# A nanobody against a DUF4326 domain-containing protein

The site on this DUF4326 domain-containing protein posed a problem of mixed chemistry. Its helices and loops set charged side chains among hydrophobic ones, so a binder had to cover greasy surface without stranding the charges beside it. All structures and outcomes here come from a prediction model, and real binding may differ.

Target sequence: MDKFREKKTPIVNVKVANIRPNYDNLKEWIKDPNNVYIGRRGVVFVTEINPETGMIGKKRFPAYDSIWANPFKIGKDGDREEVLRKYKEYITIRLDREPQLLKELAKLKGKNLGCWCYPDPCHGDILKEIMITKL

Starting nanobody: QVQLVETGGGLVQPGGSLRLSCTASGFSVSILSSTWYRQAPGKQRELVAVITSNGDITNYTDSVRGRFTISRDNTKNMVYLQMNSLKPEDTAVYYCNVLWSSSWGQGTQVTVSS

Co-folded model of the target and the binder:
């Protein structure tokens, strides 16, 4: 019964307003080993200093999609329900074909899953459902 | 927007039965697990029963195992809780939830009393 409890693997909206004061931003939030980002490559640029040259540049953060990112977009790929159905099918097929991905899914148990859409239903809720049915 | 309406509660004697119904709208019960919770006065809301989105797995808190049965009807977008052998300890407001969401209905009162 414990694996079905709502708060065992919470979904966290990682907007700065929701994670302060405990974390200054998403970059700091991800450093906590209890926190796992499940979203897409970021549109926010962060300043970086090249340690060899001292040059200042900007890079997207996060630099890459999470392996859990939802490739389907509301509007483009349907409404929220249609997008979630598509994500569920997509990730289920991958988990059936990729044993290492199933091991990675097990590592999410008990973690805070970071995305942008809570309290609206999101692909994080699909991941929680699949943890129950496949593990 | 998910809307949840619980019905079927009432006053029943110990040993009696009730069937609760949950009508969901704005989202399909087939996408995510459906749950029943209950909350007695002065207590925290507790998980009672769960059925997975494909219907293959059901589970229950220990105090109701063998007495309660969760089920659903995807074509009607409804979730049910059959409650048998009711005890005074089952007295609570019962809530369904179909999305692991923060959205809650008004619930339905179940009172088990002689």
């Amino acid at each position: 019964m414990d694996k079905f409890r709502e708060k065992k693997t919470p979904i966290v909206n990682v907007k700065v307003a929701n994670i302060r004061p405990n974390y200054d931003n998403l970059k700091e939030w991800i450093k906590d080993p209890n926190n796992v980002y499940i979203g897409r490559r970021g549109v926010v640029f962060v300043t970086e200093i090249n340690p060899e040259t001292g040059m200042i540049g900007k890079k997207r953060f996060p630099a890459y999609d999470s392996i859990w990112a939802n490739p389907f977009k509301i509007g483009k790929d349907g409404d929220r329900e249609e997008v979630l159905r598509k994500y569920k099918e997509y990730i289920t097929i991958r988990l059936d074909r990729e044993p290492q991905l199933l091991k990675e899914l097990a590592k999410l148990k008990g973690k805070n899953l970071g995305c942008w859409c809570y309290p609206d239903p999101c692909h994080g809720d699909i991941l929680k459902e699949i943890m129950i049915t496949k593990l | 927007q998910v809307q949840l309406v619980e019905t079927g509660g009432g006053l029943v004697q110990p040993g009696g039965s009730l069937r609760l119904s949950c009508t969901a709208s704005g989202f399909s019960v087939s996408i995510l697990s459906s749950t029943w919770y209950r909350q007695a006065p002065g207590k925290q809301r507790e998980l009672v029963a769960v059925i997975t989105s494909n219907g293959d797995i059901t589970n229950y808190t220990d105090s109701v195992r063998g007495r309660f049965t969760i089920s659903r009807d995807n074509t009607k977008n409804m979730v049910y809780l059959q409650m048998n052998s009711l005890k005074p300890e089952d007295t609570a407001v019962y809530y369904c939830n179909v999305l692991w969401s923060s959205s809650w209905g008004q619930g339905t009162q179940v009172t088990v009393s002689s």

Residues are numbered sequentially along each chain, not by an antibody scheme. Each mutant was made from, and compared with, the best design so far, called the template.

## CDR1 and CDR2 against the helices

The first mutant combined Ile31Gln, Leu32Arg and Asn54Leu, and predicted affinity fell sharply. The model could not place it reliably. In CDR1, Ile31 had rested against target Glu81, and Leu32 against target Asp125, Ile126 and Glu129, while Asn54 in CDR2 only grazed target Thr133. Arginine might seem suited to those acids, but losing the hydrophobic pair may have mattered more.

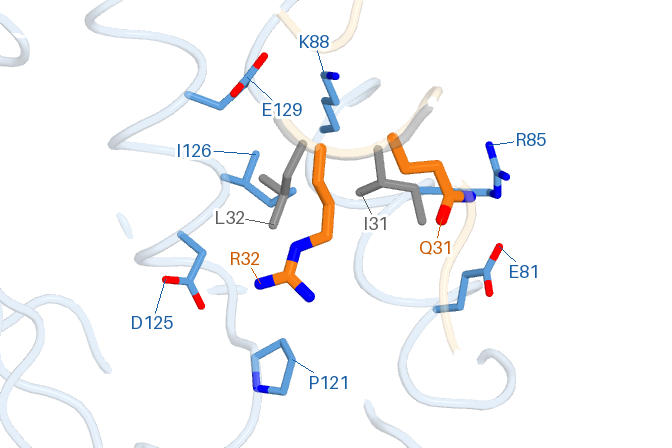
Ile31Gln and Leu32Arg overlaid on the template's pose near target Glu81, Asp125 and Glu129, with old side chains gray, new ones orange and target residues blue. Each close-up shows one of several predicted models, with close polar atoms joined by dashes; a bond that most other predictions lack is treated as absent in the text.

With Ile31Leu and Ile57Gln, predicted affinity rose, and this mutant became the template. Leu31 kept the backbone hydrogen bond to target Lys88 but leaned on Arg85 instead of Glu81. In CDR2, Ile57 had only brushed the target, whereas Gln57 hydrogen-bonded to its Lys3. Either the repacking or the new polar bond could have been responsible.

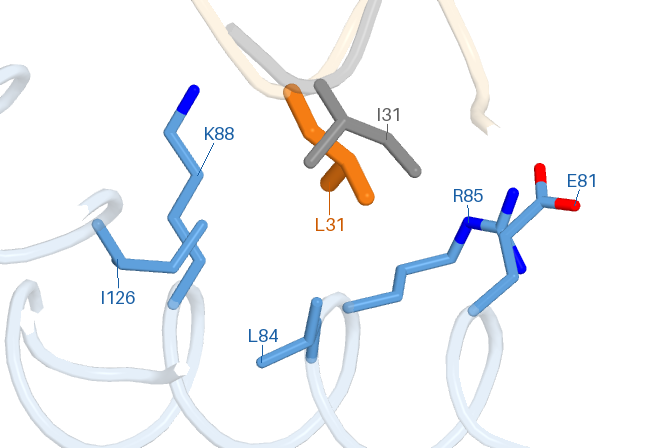
Ile31Leu beside target Glu81, Leu84, Arg85 and Lys88.

Ser28Leu, Ser33Ala and Ser53Ile together brought a steep fall in predicted affinity. No dependable pose emerged. Ser28 had touched target Glu81, and both Ser33 and Ser53 had hydrogen-bonded to target Glu129, with Ser53 also reaching Lys88. Removing their hydroxyls probably left the Glu129 carboxylate short of partners.

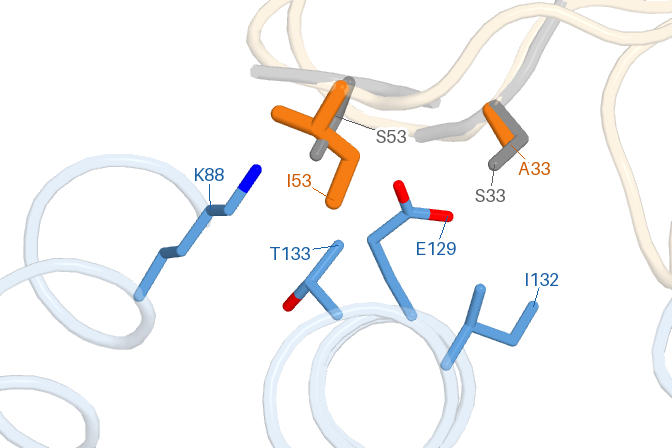
Ser53Ile and Ser33Ala overlaid on the template's pose near target Lys88, Glu129 and Ile132.

Next came Leu31Ile with Leu99Asp, for which predicted affinity fell a long way. The binding mode became uncertain. Since the starting design had accommodated Ile31, I suspect Asp99 more: it put a charge where a CDR3 leucine had lain against the ring of target Phe4.

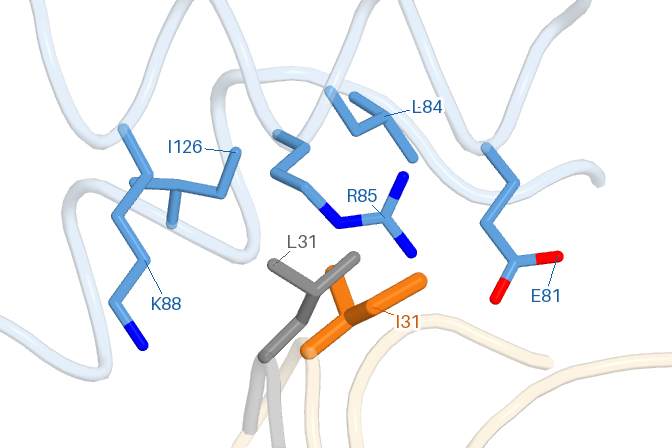
Leu31Ile beside target Glu81, Leu84, Arg85 and Lys88.

Pairing Ser28Asn with Val50Ile lowered predicted affinity greatly. Asn28 added a backbone hydrogen bond to target Glu81, and Ile50 in CDR2 touched target Met1 as well as Phe4. The binder's Trp100 also gained contact with target Asp125. These contacts did not explain the loss.

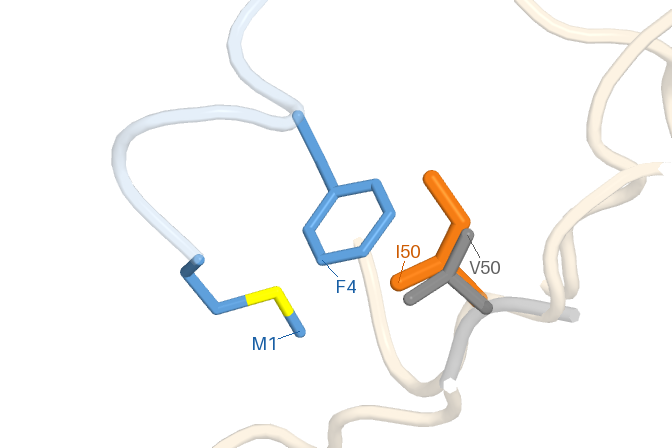
Val50Ile beside target Met1 and Phe4.

## The middle of the interface and CDR3

For Ser33Thr, Ser34Met and Ser102Asn, predicted affinity rose sharply, and all three were carried into a new template. Thr33 kept a side-chain hydrogen bond to target Glu129, gave up the backbone one, and gained contact with Ile132. Threonine plausibly suited this spot by offering a hydroxyl to the acid and a methyl to its hydrophobic neighbor. Met34 made no steady contact, and Asn102 only skimmed target Pro10 and Tyr118, but the credit could not be divided.

The surrounding contacts shifted too. Binder Ser30 hydrogen-bonded to target Glu81, Leu32 traded target Ile126 for Pro121, and the Leu99 backbone bonded to target Lys128, while Leu31 lost its bond to target Lys88.

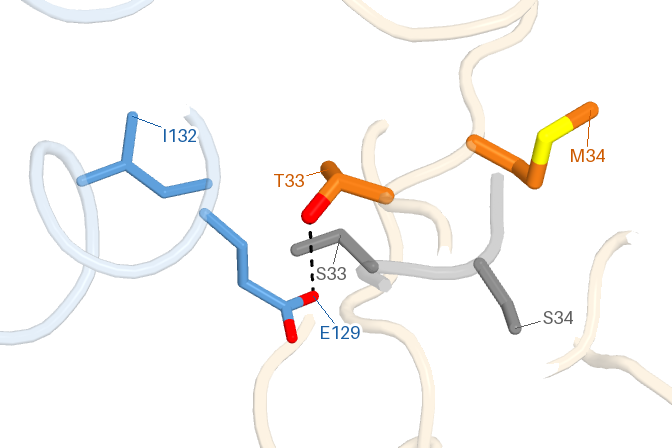
Ser33Thr and Ser34Met with target Glu129 and Ile132.

Predicted affinity fell heavily with Leu32Ala, Thr33Ser and Trp100Phe. The model found no convincing placement. Each substitution trimmed a contacting side chain: Leu32 had covered target Pro121 and Asp125, Thr33 had touched Ile132, and Trp100 had lain among Lys8, Thr9, Lys128 and Ile132 while hydrogen-bonding to the Phe4 backbone. The combined loss of packing was a likely cause.

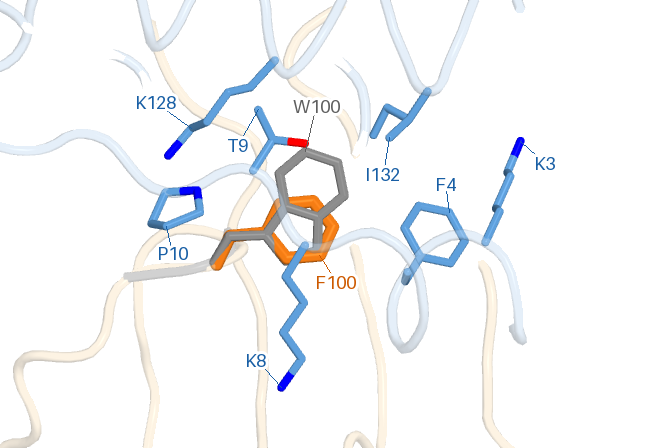
Trp100Phe overlaid on the template's pose among target Phe4, Lys8, Thr9, Lys128 and Ile132.

The Ser28Thr, Leu32Phe and Asn59Phe mutant showed a large fall in predicted affinity. Its pose was unresolved. Ser28 had been peripheral, but Leu32 had fitted against target Pro121 and Asp125, and Asn59 in CDR2 against target Met1 and Phe4. Rigid rings may have crowded either spot.

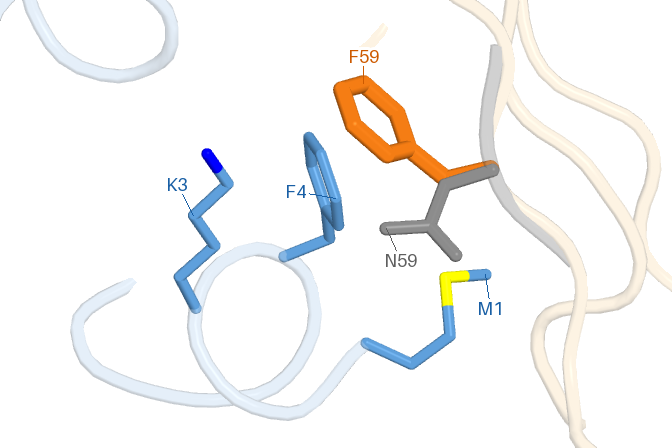
Asn59Phe overlaid on the template's pose near target Met1, Lys3 and Phe4.

Leu32Phe with Ser53Ile also sent predicted affinity far down. Again there was no trustworthy pose. Besides the extra bulk at binder position 32, isoleucine removed the Ser53 hydroxyl that had bonded to target Glu129. Both substitutions had appeared in earlier losing mutants, but neither had been tested alone.

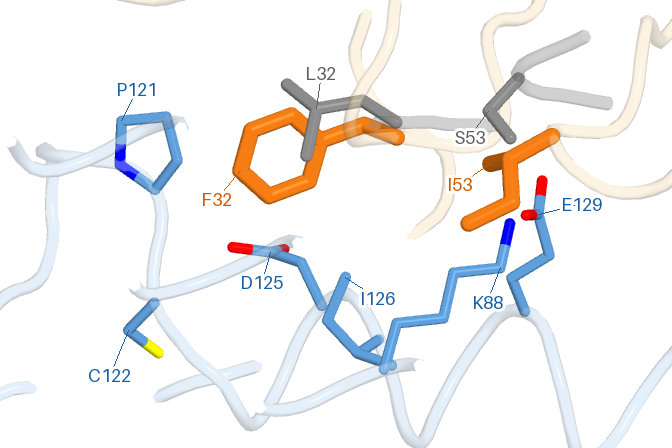
Leu32Phe and Ser53Ile overlaid on the template's pose near target Pro121, Asp125 and Glu129.

Combining Thr33Ser, Trp100Phe and Asn102Ser cut predicted affinity severely. This time there was a pose to inspect. Ser33 still bonded to target Glu129 but no longer touched Ile132. Phe100 kept contact with target Lys128 and Ile132 and met Phe4 and Glu6, yet lost Lys8 and Thr9 and, lacking an indole NH, the bond to the Phe4 backbone. Ser102 had no steady contact, and neighboring Ser101 lost its bond to target Tyr118. Any of these losses could have contributed.

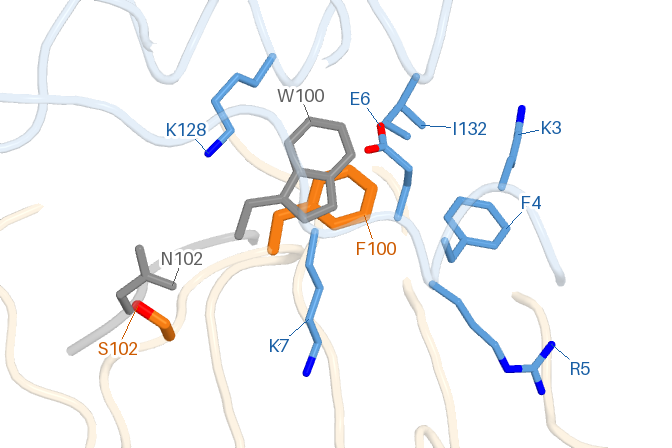
Trp100Phe and Asn102Ser, with target Phe4, Glu6, Lys128 and Ile132 drawn.

A large fall in predicted affinity followed Val50Trp, Leu99Asp and Asn102Val. The complex could not be modelled with confidence. Tryptophan may have been too big for the place Val50 held against target Met1 and Phe4. Asp99 replaced a leucine that now lay on target Ile132, a poor setting for a carboxylate, while Asn102 had little contact to lose.

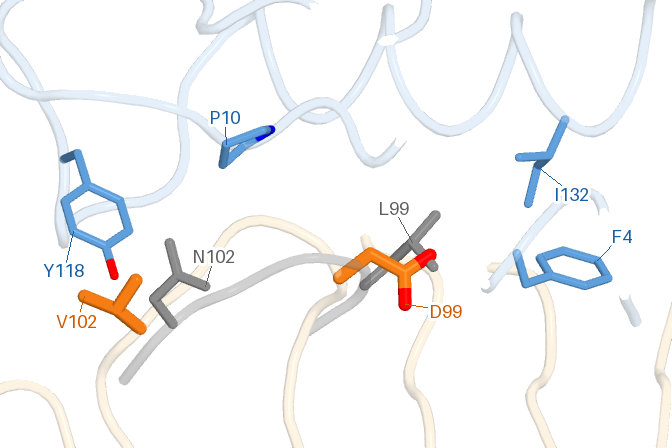
Leu99Asp and Asn102Val overlaid on the template's pose near target Phe4, Tyr118 and Ile132.

Within CDR3, Trp100Ile, Ser101Phe and Ser103Gln made predicted affinity fall steeply. No reliable arrangement was found. Isoleucine offered neither the broad face nor the hydrogen-bond donor of Trp100, and Phe101 removed the hydroxyl from a serine that had bonded to target Tyr118. Ser103 had only grazed that tyrosine, so the other substitutions seemed likelier causes.

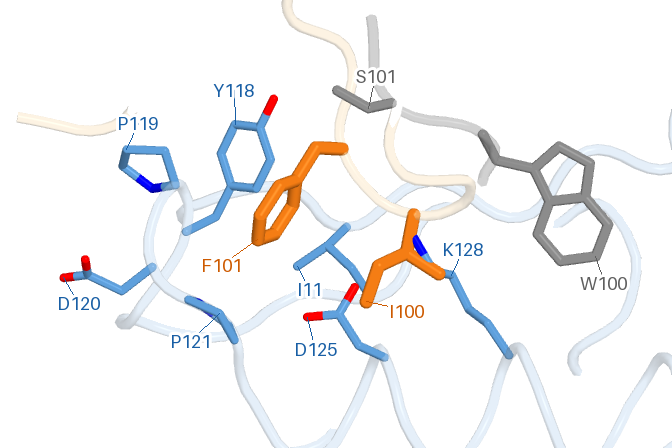
Trp100Ile and Ser101Phe overlaid on the template's pose near target Tyr118, Asp125 and Lys128.

Thr33Ser, Gln57Ser and Leu99Phe left predicted affinity far below the template's. The placement was doubtful. Gln57 by now only brushed target Thr133, but Thr33 and Leu99 had both rested on target Ile132. Shrinking one and enlarging the other may have spoiled their shared fit.

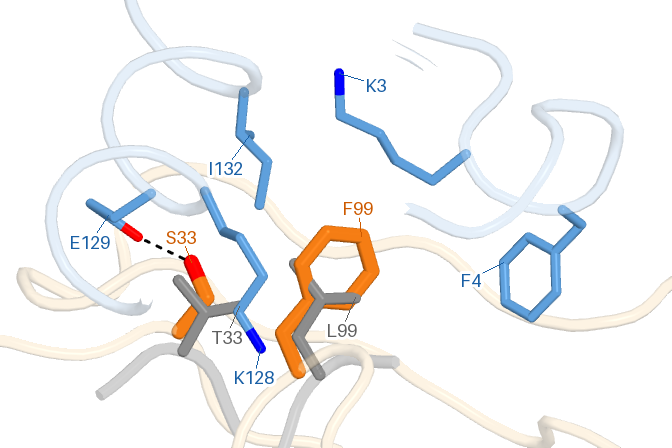
Leu99Phe and Thr33Ser near target Lys128, Glu129 and Ile132.

## Around the target's N-terminus and Tyr118 loop

When Asn59Asp was joined by Ser103Asn, predicted affinity fell substantially. Asp59 stayed against target Met1 and Phe4 and added a hydrogen bond to the Met1 backbone, while binder Asn102 and Asn103 made backbone bonds to target Tyr118. Thr33, however, lost contact with target Ile132. That loss, or the cost of partly burying Asp59, may have outweighed the new bonds.

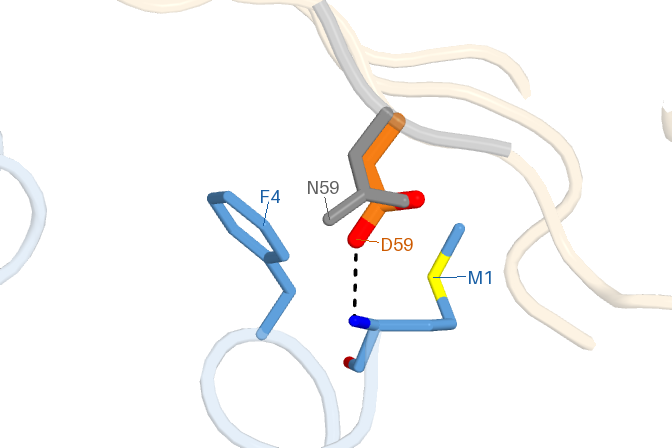
Asn59Asp beside target Met1 and Phe4.

Phe27Asp, Leu32Ile and Ser103Ile lowered predicted affinity, though less drastically. In CDR1, Asp27 still touched target Pro121 and formed a salt bridge with Arg80, but sat close to the like charge of Asp120. Ile32 preserved leucine's contacts, and Ile103 settled against target Tyr118 and Pro119. The binder's N-terminus gained contacts on that loop, while Ser101 lost its bond to target Tyr118 and Leu47 its contact with target Met1. Repulsion and these losses may have cancelled the gains.

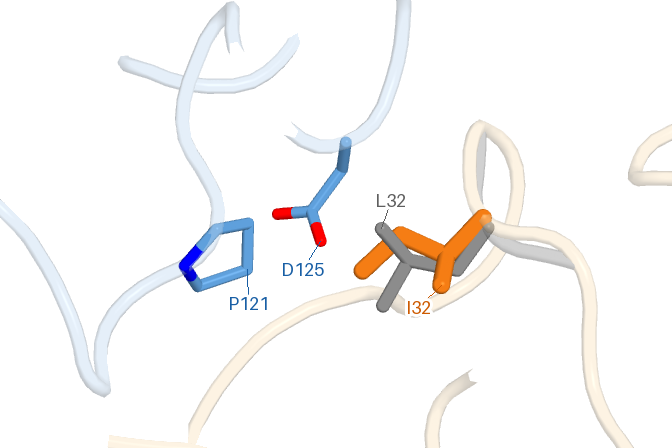
Leu32Ile beside target Pro121 and Asp125.

With Leu32Ala, Leu99Phe and Trp100Phe, the fall in predicted affinity was large. The model settled on no clear pose. Although Thr33 was retained, the side chains that had covered target Pro121, Ile132 and the Lys8 loop all changed shape. Hydrophobic character alone was apparently not enough.

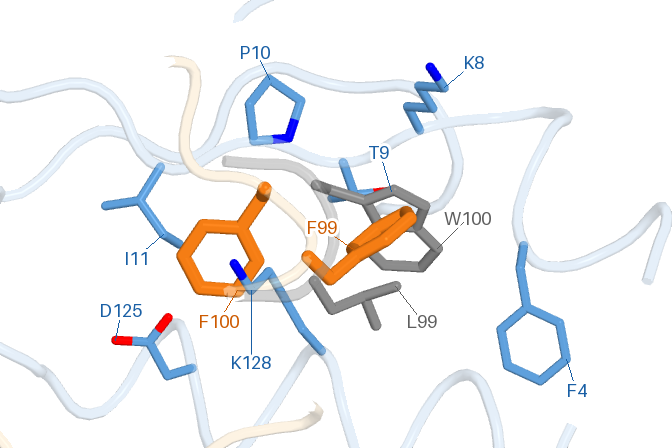
Trp100Phe and Leu99Phe overlaid on the template's pose near target Phe4, Lys8, Thr9 and Lys128.

Gln57Asp and Ser103Phe drove predicted affinity far down. This mutant also lacked a credible pose. The original residues had made only glancing contact, with target Thr133 and Tyr118 respectively, so lost contacts offered little explanation.

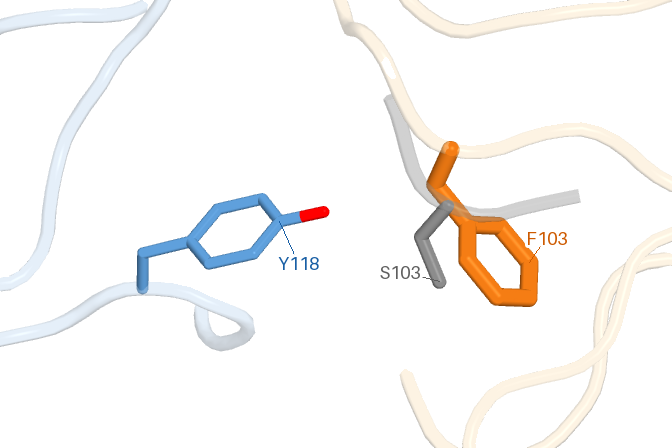
Ser103Phe beside target Tyr118.

## What the target asks of a binder

The best design carried Ile31Leu, Ser33Thr, Ser34Met, Ile57Gln and Ser102Asn. Its interface was modelled with confidence, and its predicted affinity was far above that of the start.

Final nanobody: QVQLVETGGGLVQPGGSLRLSCTASGFSVSLLTMTWYRQAPGKQRELVAVITSNGDQTNYTDSVRGRFTISRDNTKNMVYLQMNSLKPEDTAVYYCNVLWSNSWGQGTQVTVSS

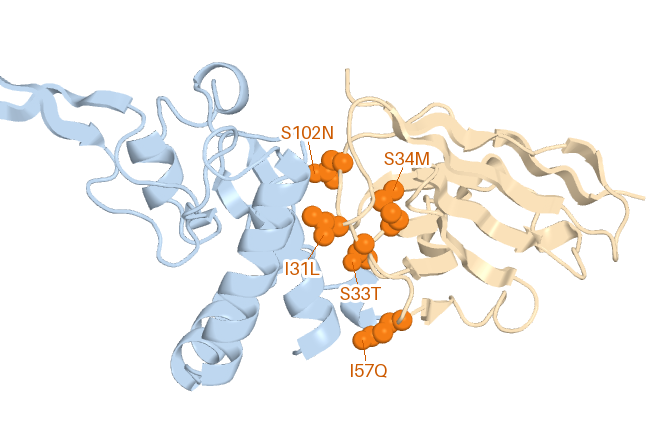
The final complex, with the target pale blue, the binder pale orange and side chains that differ from the start as orange spheres.

Substitutions always came in groups, so preferences at single positions remain inferences. The predictions favored small hydroxyl residues facing target Glu129: Ser53, and Thr33, which also reached target Ile132. They favored leucines at binder position 31 against target Leu84 and Arg85, at 32 against Pro121 and Asp125, and at 99 against Ile132. Trp100 supplied both a broad ring and a bond to the target's Phe4 backbone. Binder Leu47, Val50 and Asn59 covered target Met1 and Phe4, while Ser30, Thr61 and Ser101 bonded to target Glu81, Arg5 and Tyr118, respectively.

The predictions went against mutants that removed the hydroxyls facing target Glu129, shrank Trp100, enlarged Val50, or put charges or rings at binder positions 32, 59 or 99. Extra hydrogen bonds or a salt bridge at the rim did not ensure a predicted gain. The favored binder paired closely fitted hydrophobic side chains with neutral hydrogen-bond partners for the target's charges.